A methionine on an edge strand, flanked along the same face by an alanine and a valine, marks this site on a DUF1876 domain-containing protein from Micromonospora.

Target sequence: MGKTWGVAVEYQGVPVEYPEDGSIDERVELASMTVDGESKTRITASVAAETEEQAREIGAAGIAELARSLRLPAEPVRVLVTD

Starting minibinder: RRRLKRRLFNLFAEFLEDYDDYFVDESDFELYEDEESGIIKLSGTVYDKNGNPVPATLERYIRR

Predicted complex (target, then binder):
């Protein structure tokens, strides 16, 4: 069994629609920050994987699917992995 | 309620670390809950390195 990793992906802007109650997986966190009129959104997921590289791939793919459904930009600003 | 505010403020501060130019203090923020949408909002003011106030908001989507 691999380790559990935190994978966060940041996007410019905010979601077009808010998720419905209970529609986001418990292992996923969605937060947006606005400072001086500039907004960013971070989606964080817990990923079980053996390596950091695997976690990044699995997490980024799953997060990208959610981000697309929320109409966030396709290109992320950055991707972070923590253990 | 205090733990929730602290958790959201810590998330906000983590977000802001990519922008080293801001000073933040938890006491300058207030926590709001929007029961209709299920969003918890942390809203307040940060200060740039010259001491100028800048409005800031963090919104977290909460499962209900």
């Amino acid at each position: 069994m691999g380790k559990t990793w935190g994978v966060a992906v940041e996007y410019q802007g905010v979601p077009v629609e808010y998720p419905e109650d209970g529609s986001i997986d418990e292992r996923v966190e969605l937060a947006s920050m606005t400072v001086d009129g500039e907004s960013k959104t971070r989606i964080t997921a817990s990923v079980a994987a053996e390596t950091e590289e695997q976690a990044r791939e699995i997490g980024a793919a799953g997060i990208a699917e959610l981000a697309r459904s929320l109409r966030l930009p396709a290109e992320p600003v950055r991707v972070l992995v923590t253990d | 309620r205090r733990r929730l505010k602290r958790r959201l403020f810590n998330l906000f501060a983590e977000f802001l670390e990519d922008y080293d130019d801001y000073f933040v203090d938890e006491s300058d923020f207030e926590l709001y809950e929007d029961e209709e949408s299920g969003i918890i909002k942390l809203s307040g003011t940060v200060y740039d390195k010259n001491g100028n106030p800048v409005p800031a908001t963090l919104e977290r989507y909460i499962r209900r």

The binder's third strand pairs with the target strand carrying Met33, while its first helix covers that side chain. Every structure and change in binding here is computed, not measured. Each round mutates the incumbent, the best binder so far.

## Round 1: position 54

p.Val54Pro vs. the incumbent: predicted binding is far weaker. Val54, in the third strand, rests against target Val35 and Asp36. The variant has no reliable pose, so its contacts are unknown. A second proline beside binder Pro55 may distort the strand pairing. Val54 stays.

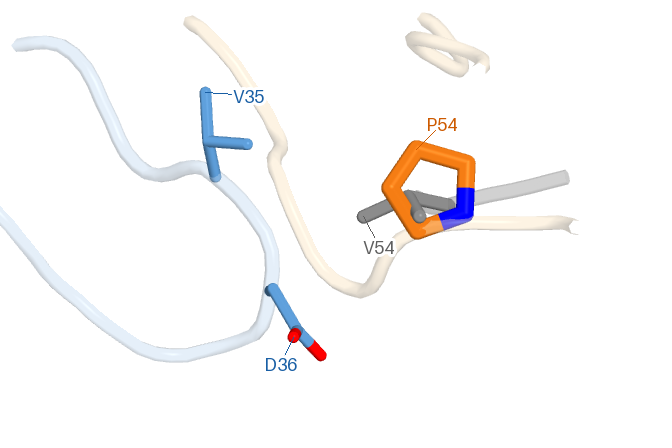
p.Val54Pro laid onto the earlier pose, with the old side chain gray, the new one orange, and target Val35 and Asp36 blue. Dashes in these pictures mark polar contacts in a single prediction; the text counts only contacts that most of the models share.

## Round 2: position 58

In the modelled complex, p.Leu58Val is roughly affinity-neutral. Both side chains reach from the third strand to target Met33, suggesting that the smaller hydrophobe suffices. New contacts elsewhere, with target Ala31 and Pro19, bring no clear benefit. Leu58 stays.

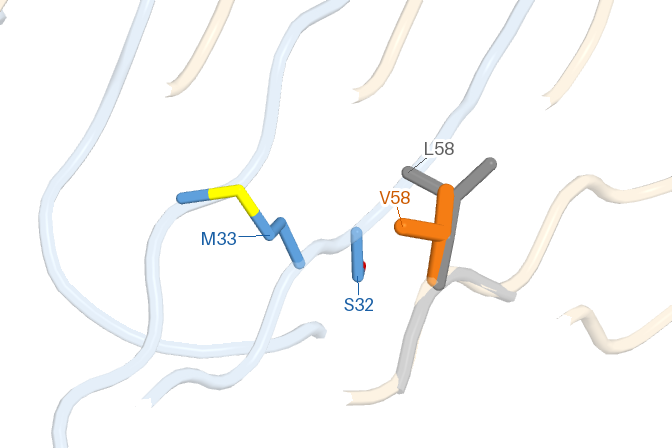
p.Leu58Val beside target Ser32 and Met33.

## Round 3: position 61

With p.Tyr61Pro in place, predicted binding rises sharply. Tyr61, late in the third strand, contacts target Pro19, Ile24 and Leu30 and shares a backbone hydrogen bond with the last. Proline gives up that bond and sits against target Tyr18 and Leu30.

Binder Asp18 and Arg63 gain hydrogen bonds to target Arg78 and Val28, respectively, while salt bridges to target Arg42 and Glu29 disappear. The rigid ring may set the strand's end in a better-fitting shape. The variant becomes the incumbent.

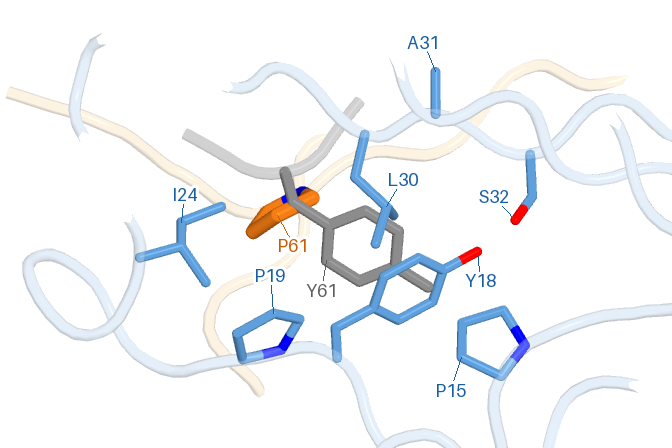
p.Tyr61Pro among target Tyr18, Pro19, Ile24 and Leu30.

## Round 4: position 59

The computed affinity of p.Glu59Asp seems about the same as the incumbent's. The shorter side chain loses its hydrogen bond to target Tyr18, but backbone pairing with target Ser32 persists, so the side-chain bond appears dispensable. The mutation is not adopted.

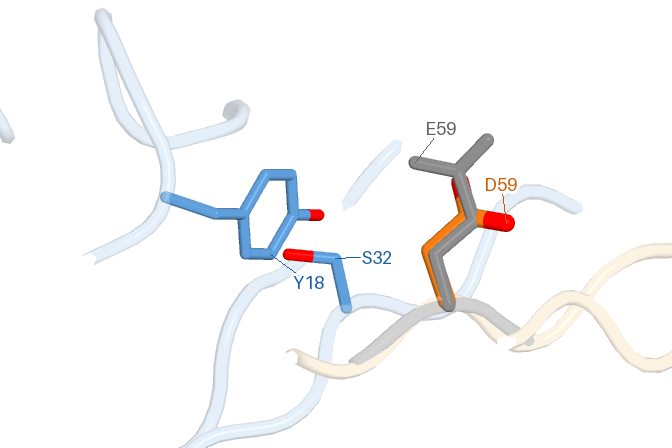
p.Glu59Asp near target Tyr18 and Ser32.

## Round 5: position 15

Predicted affinity for p.Phe15Met: improved. From the helix, Phe15 contacts target Met33, Lys40, Thr41 and Arg42. Methionine keeps all but Thr41 and adds a backbone hydrogen bond to target Lys40.

Binder Glu14 regains its salt bridge to target Arg42, and binder Asp18 switches from that arginine to target Lys40. A flexible side chain may fit better among these long, charged neighbors. Met15 is carried forward.

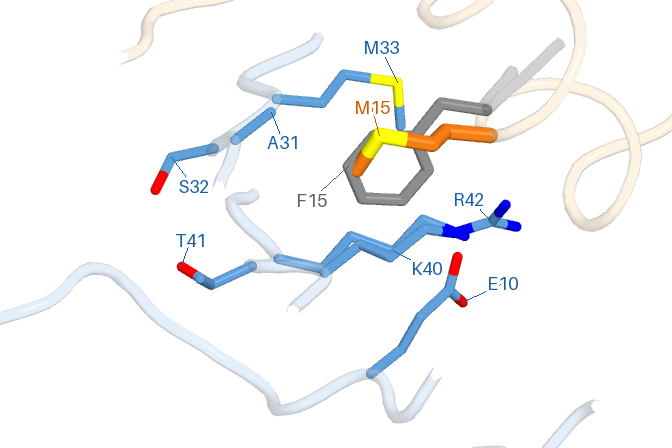
p.Phe15Met facing target Met33, Lys40, Thr41 and Arg42.

## Round 6: positions 31, 37 and 59

p.Leu31Ala + p.Ser37Arg + p.Glu59Asp favors predicted binding. Binder position 31, in the first strand, has no lasting target contact either way. The new loop arginine grazes target Tyr18, Asp59 again drops the hydrogen bond to that tyrosine, and binder Met15 reaches target Ala31. These small shifts do not clearly explain the gain or assign it to one mutation. All three are kept.

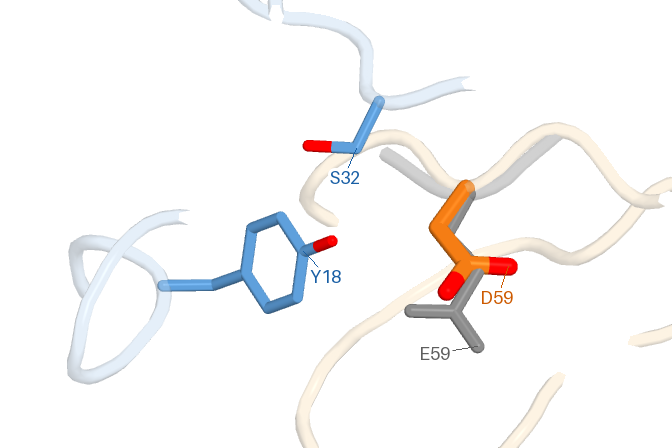
p.Glu59Asp with target Tyr18 and Ser32.

## Round 7: positions 11, 54 and 58

p.Leu11Asp + p.Val54Asn + p.Leu58Thr vs. the incumbent: modelled binding is much weaker. Helix position 11 loses its faint contact with target Ala31. In the third strand, Asn54 keeps target Asp36 but loses Val35, and Thr58 keeps target Met33 but loses Ala31. Together, three polar replacements probably cover this hydrophobic strip poorly. None is kept.

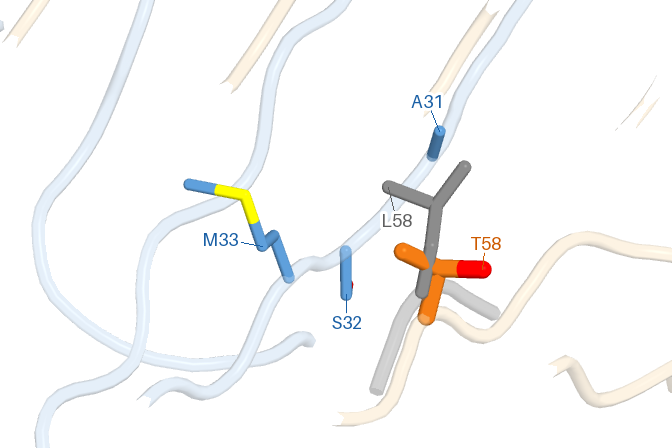
p.Leu58Thr over target Ala31, Ser32 and Met33.

## Round 8: position 18

For the computed complex, p.Asp18Ser is an essentially affinity-neutral change. Asp18, in the loop after the helix, forms salt bridges with target Lys40 and Arg78 but lies near target Glu10. Serine hydrogen-bonds to the lysine and still touches the arginine. Lost attraction and relieved repulsion may cancel. Asp18 stays.

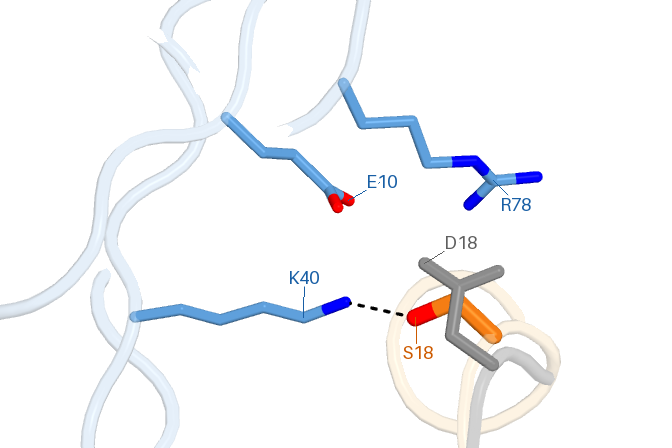
p.Asp18Ser among target Glu10, Lys40 and Arg78.

## Round 9: positions 12 and 16

With p.Phe12Tyr + p.Leu16Ile in the helix, predicted binding stays about level. Both positions still cover target Met33. Tyr12 trades contact with target Val35 for a hydrogen bond to the target's Thr34 backbone, while Ile16 picks up that valine. Binder Pro55 loses its backbone bond to target Asp36, so gains and losses plausibly balance. The incumbent stands.

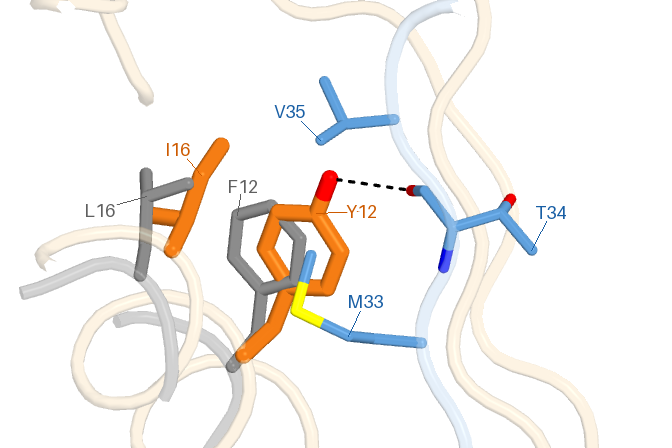
p.Phe12Tyr + p.Leu16Ile above target Met33, Thr34 and Val35.

## Round 10: positions 55 and 57

The expected affinity of p.Pro55His + p.Thr57Trp appears to match the incumbent's. These strand positions keep their backbone bonds to target Asp36 and Thr34, and the tryptophan also leans on that threonine. The main chain seems to matter more here than the side chains. Neither mutation is kept.

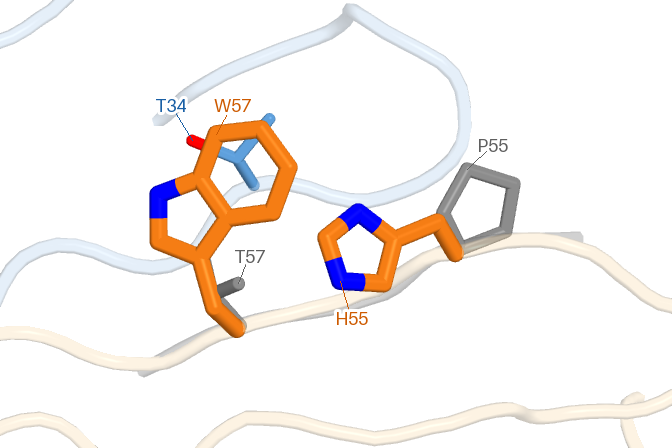
p.Pro55His + p.Thr57Trp with target Thr34.

## Round 11: positions 15 and 59

Predicted affinity for p.Met15Phe + p.Asp59Tyr: severely compromised. Phe15 adds contacts with target Glu10, Ser32 and Thr41 but loses target Ala31 and the hydrogen bond to Lys40. Tyr59 keeps its backbone bond to target Ser32 and now rests against it.

The salt bridges gained in round 5 are undone. That implicates the phenylalanine, though the tyrosine may share the cost. Both are discarded.

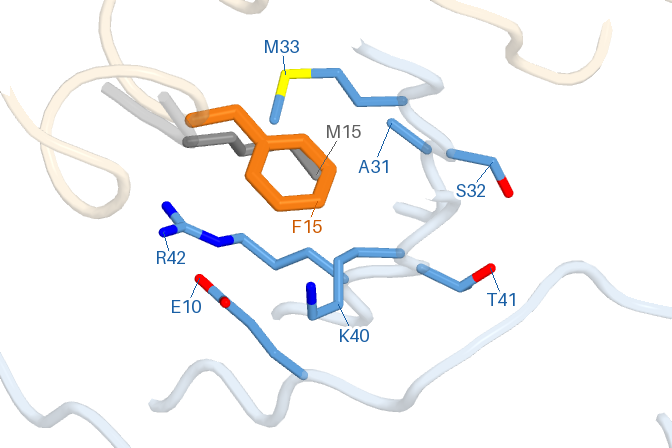
p.Met15Phe among target Glu10, Met33, Lys40 and Arg42.

## Round 12: position 19

p.Tyr19Glu, in the loop after the helix, has little influence on modelled binding. Tyr19 lies against target Met33 and Lys40, whereas glutamate finds no stable partner. The contacts do not explain why this loss is tolerated. Tyr19 stays.

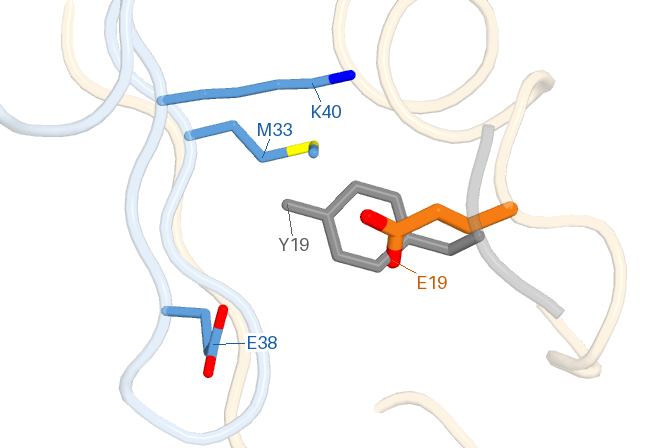
p.Tyr19Glu near target Met33, Glu38 and Lys40.

## Round 13: positions 11 and 59

p.Leu11Gln + p.Asp59Gln vs. the incumbent: weaker in the prediction. Gln11 only brushes target Ala31, as leucine does, along with target Glu29. Gln59 keeps the strand pairing and restores a hydrogen bond to target Tyr18. The contacts offer no clear cause, although a polar residue at position 11 may be costly, consistent with round 7. Neither is kept.

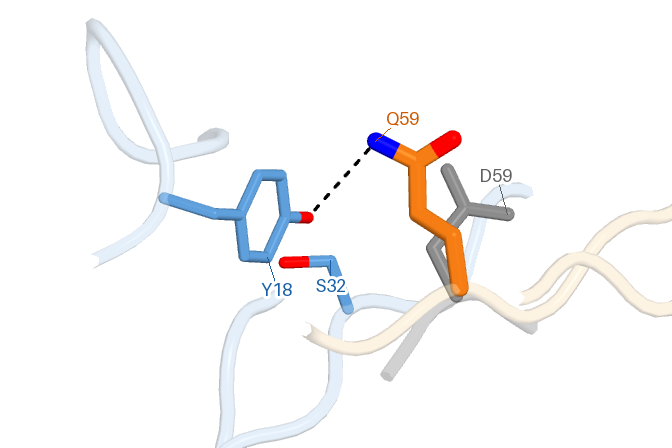
p.Asp59Gln beside target Tyr18 and Ser32.

## Round 14: positions 15, 18 and 22

In the modelled complex, p.Met15Leu + p.Asp18Ser + p.Tyr22Val reduces affinity. Leu15 holds target Met33 and Arg42 but loses Ala31 and Lys40. Ser18 replaces its position's salt bridges with a hydrogen bond to target Lys40, and loop residue 22 no longer reaches target Val35. Since the serine alone is neutral, the other two mutations are likelier causes. The incumbent stands.

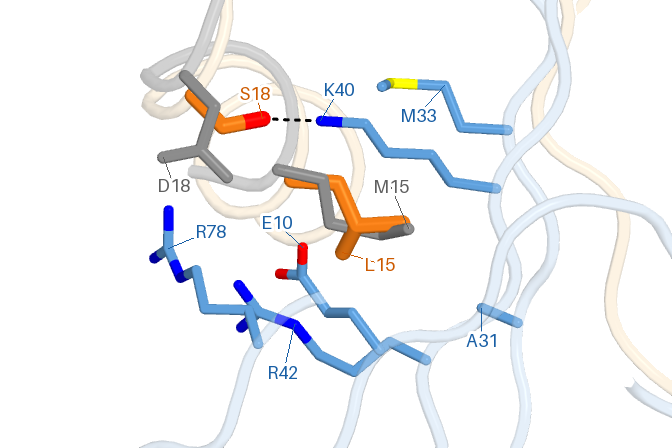
p.Met15Leu + p.Asp18Ser with target Ala31, Met33, Lys40, Arg42 and Arg78.

## Round 15: positions 1 and 19

With p.Arg1Ser + p.Tyr19Trp in place, computed binding rises. Position 1 has no persistent target contact in either form. Trp19 keeps the tyrosine's contacts with target Met33 and Lys40 and extends across target Val35, Glu38 and Ser39. The broader ring is the likely contributor, though it is not tested alone. Both are carried forward.

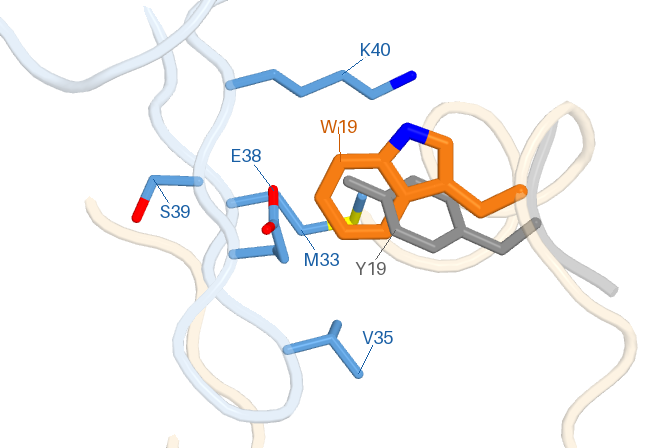
p.Tyr19Trp with target Met33, Val35, Glu38, Ser39 and Lys40.

## Round 16: position 12

The predicted affinity of p.Phe12Asn appears far lower than the incumbent's. Phe12 covers target Met33 and Val35, while asparagine merely skims target Ala31. Binder Met15 and Asp18 also lose their polar links to target Lys40. Removing the ring probably leaves a gap in the hydrophobic center. Phe12 stays.

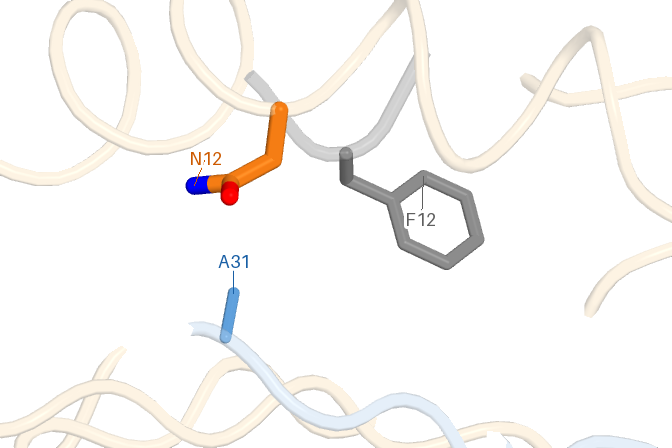
p.Phe12Asn near target Ala31, with the old binder laid onto the new pose.

## Round 17: position 60

Predicted affinity for p.Arg60Leu: essentially unaltered. Either side chain meets target Ala31 from the third strand. The arginine's salt bridge to target Glu29 is already lost in round 3, which may explain why its charge is expendable. Arg60 stays.

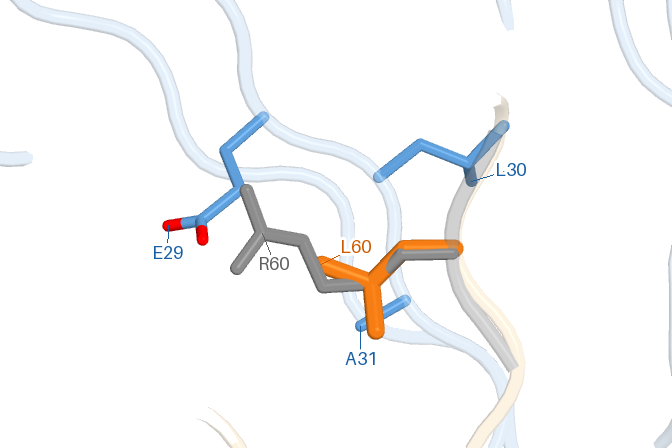
p.Arg60Leu beside target Glu29, Leu30 and Ala31.

## The resulting design

The best design is the round 15 variant, predicted to bind far better than the start, with a confidently modelled interface. It carries p.Arg1Ser + p.Phe15Met + p.Tyr19Trp + p.Leu31Ala + p.Ser37Arg + p.Glu59Asp + p.Tyr61Pro.

Final sequence: SRRLKRRLFNLFAEMLEDWDDYFVDESDFEAYEDEERGIIKLSGTVYDKNGNPVPATLDRPIRR

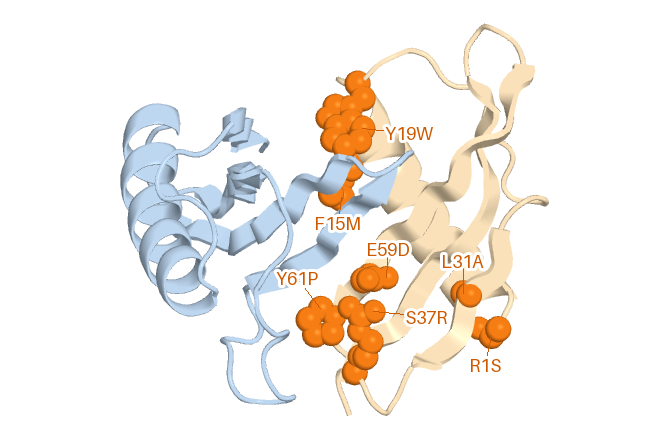
The final complex, with the target pale blue, the binder pale orange, and side chains that differ from the start as orange spheres.

## What the target wants

The predictions favor a binder strand whose positions 55, 57 and 59 pair with the backbone of target Asp36, Thr34 and Ser32, followed by proline at 61 against target Tyr18, Pro19 and Leu30. Over target Ala31, Met33 and Val35 they favor hydrophobic cover: an aromatic ring at binder position 12, methionine at 15, aliphatic side chains at 16 and 58, and probably tryptophan at 19. Acidic residues at binder positions 14 and 18 complement target Arg42, Lys40 and Arg78, though serine serves about as well at 18.

They disfavor proline at binder position 54, asparagine at 12, phenylalanine in place of Met15, and making 11, 54 and 58 polar together. Extra contacts from binder positions 57 and 59 show no predicted benefit in the variants tried.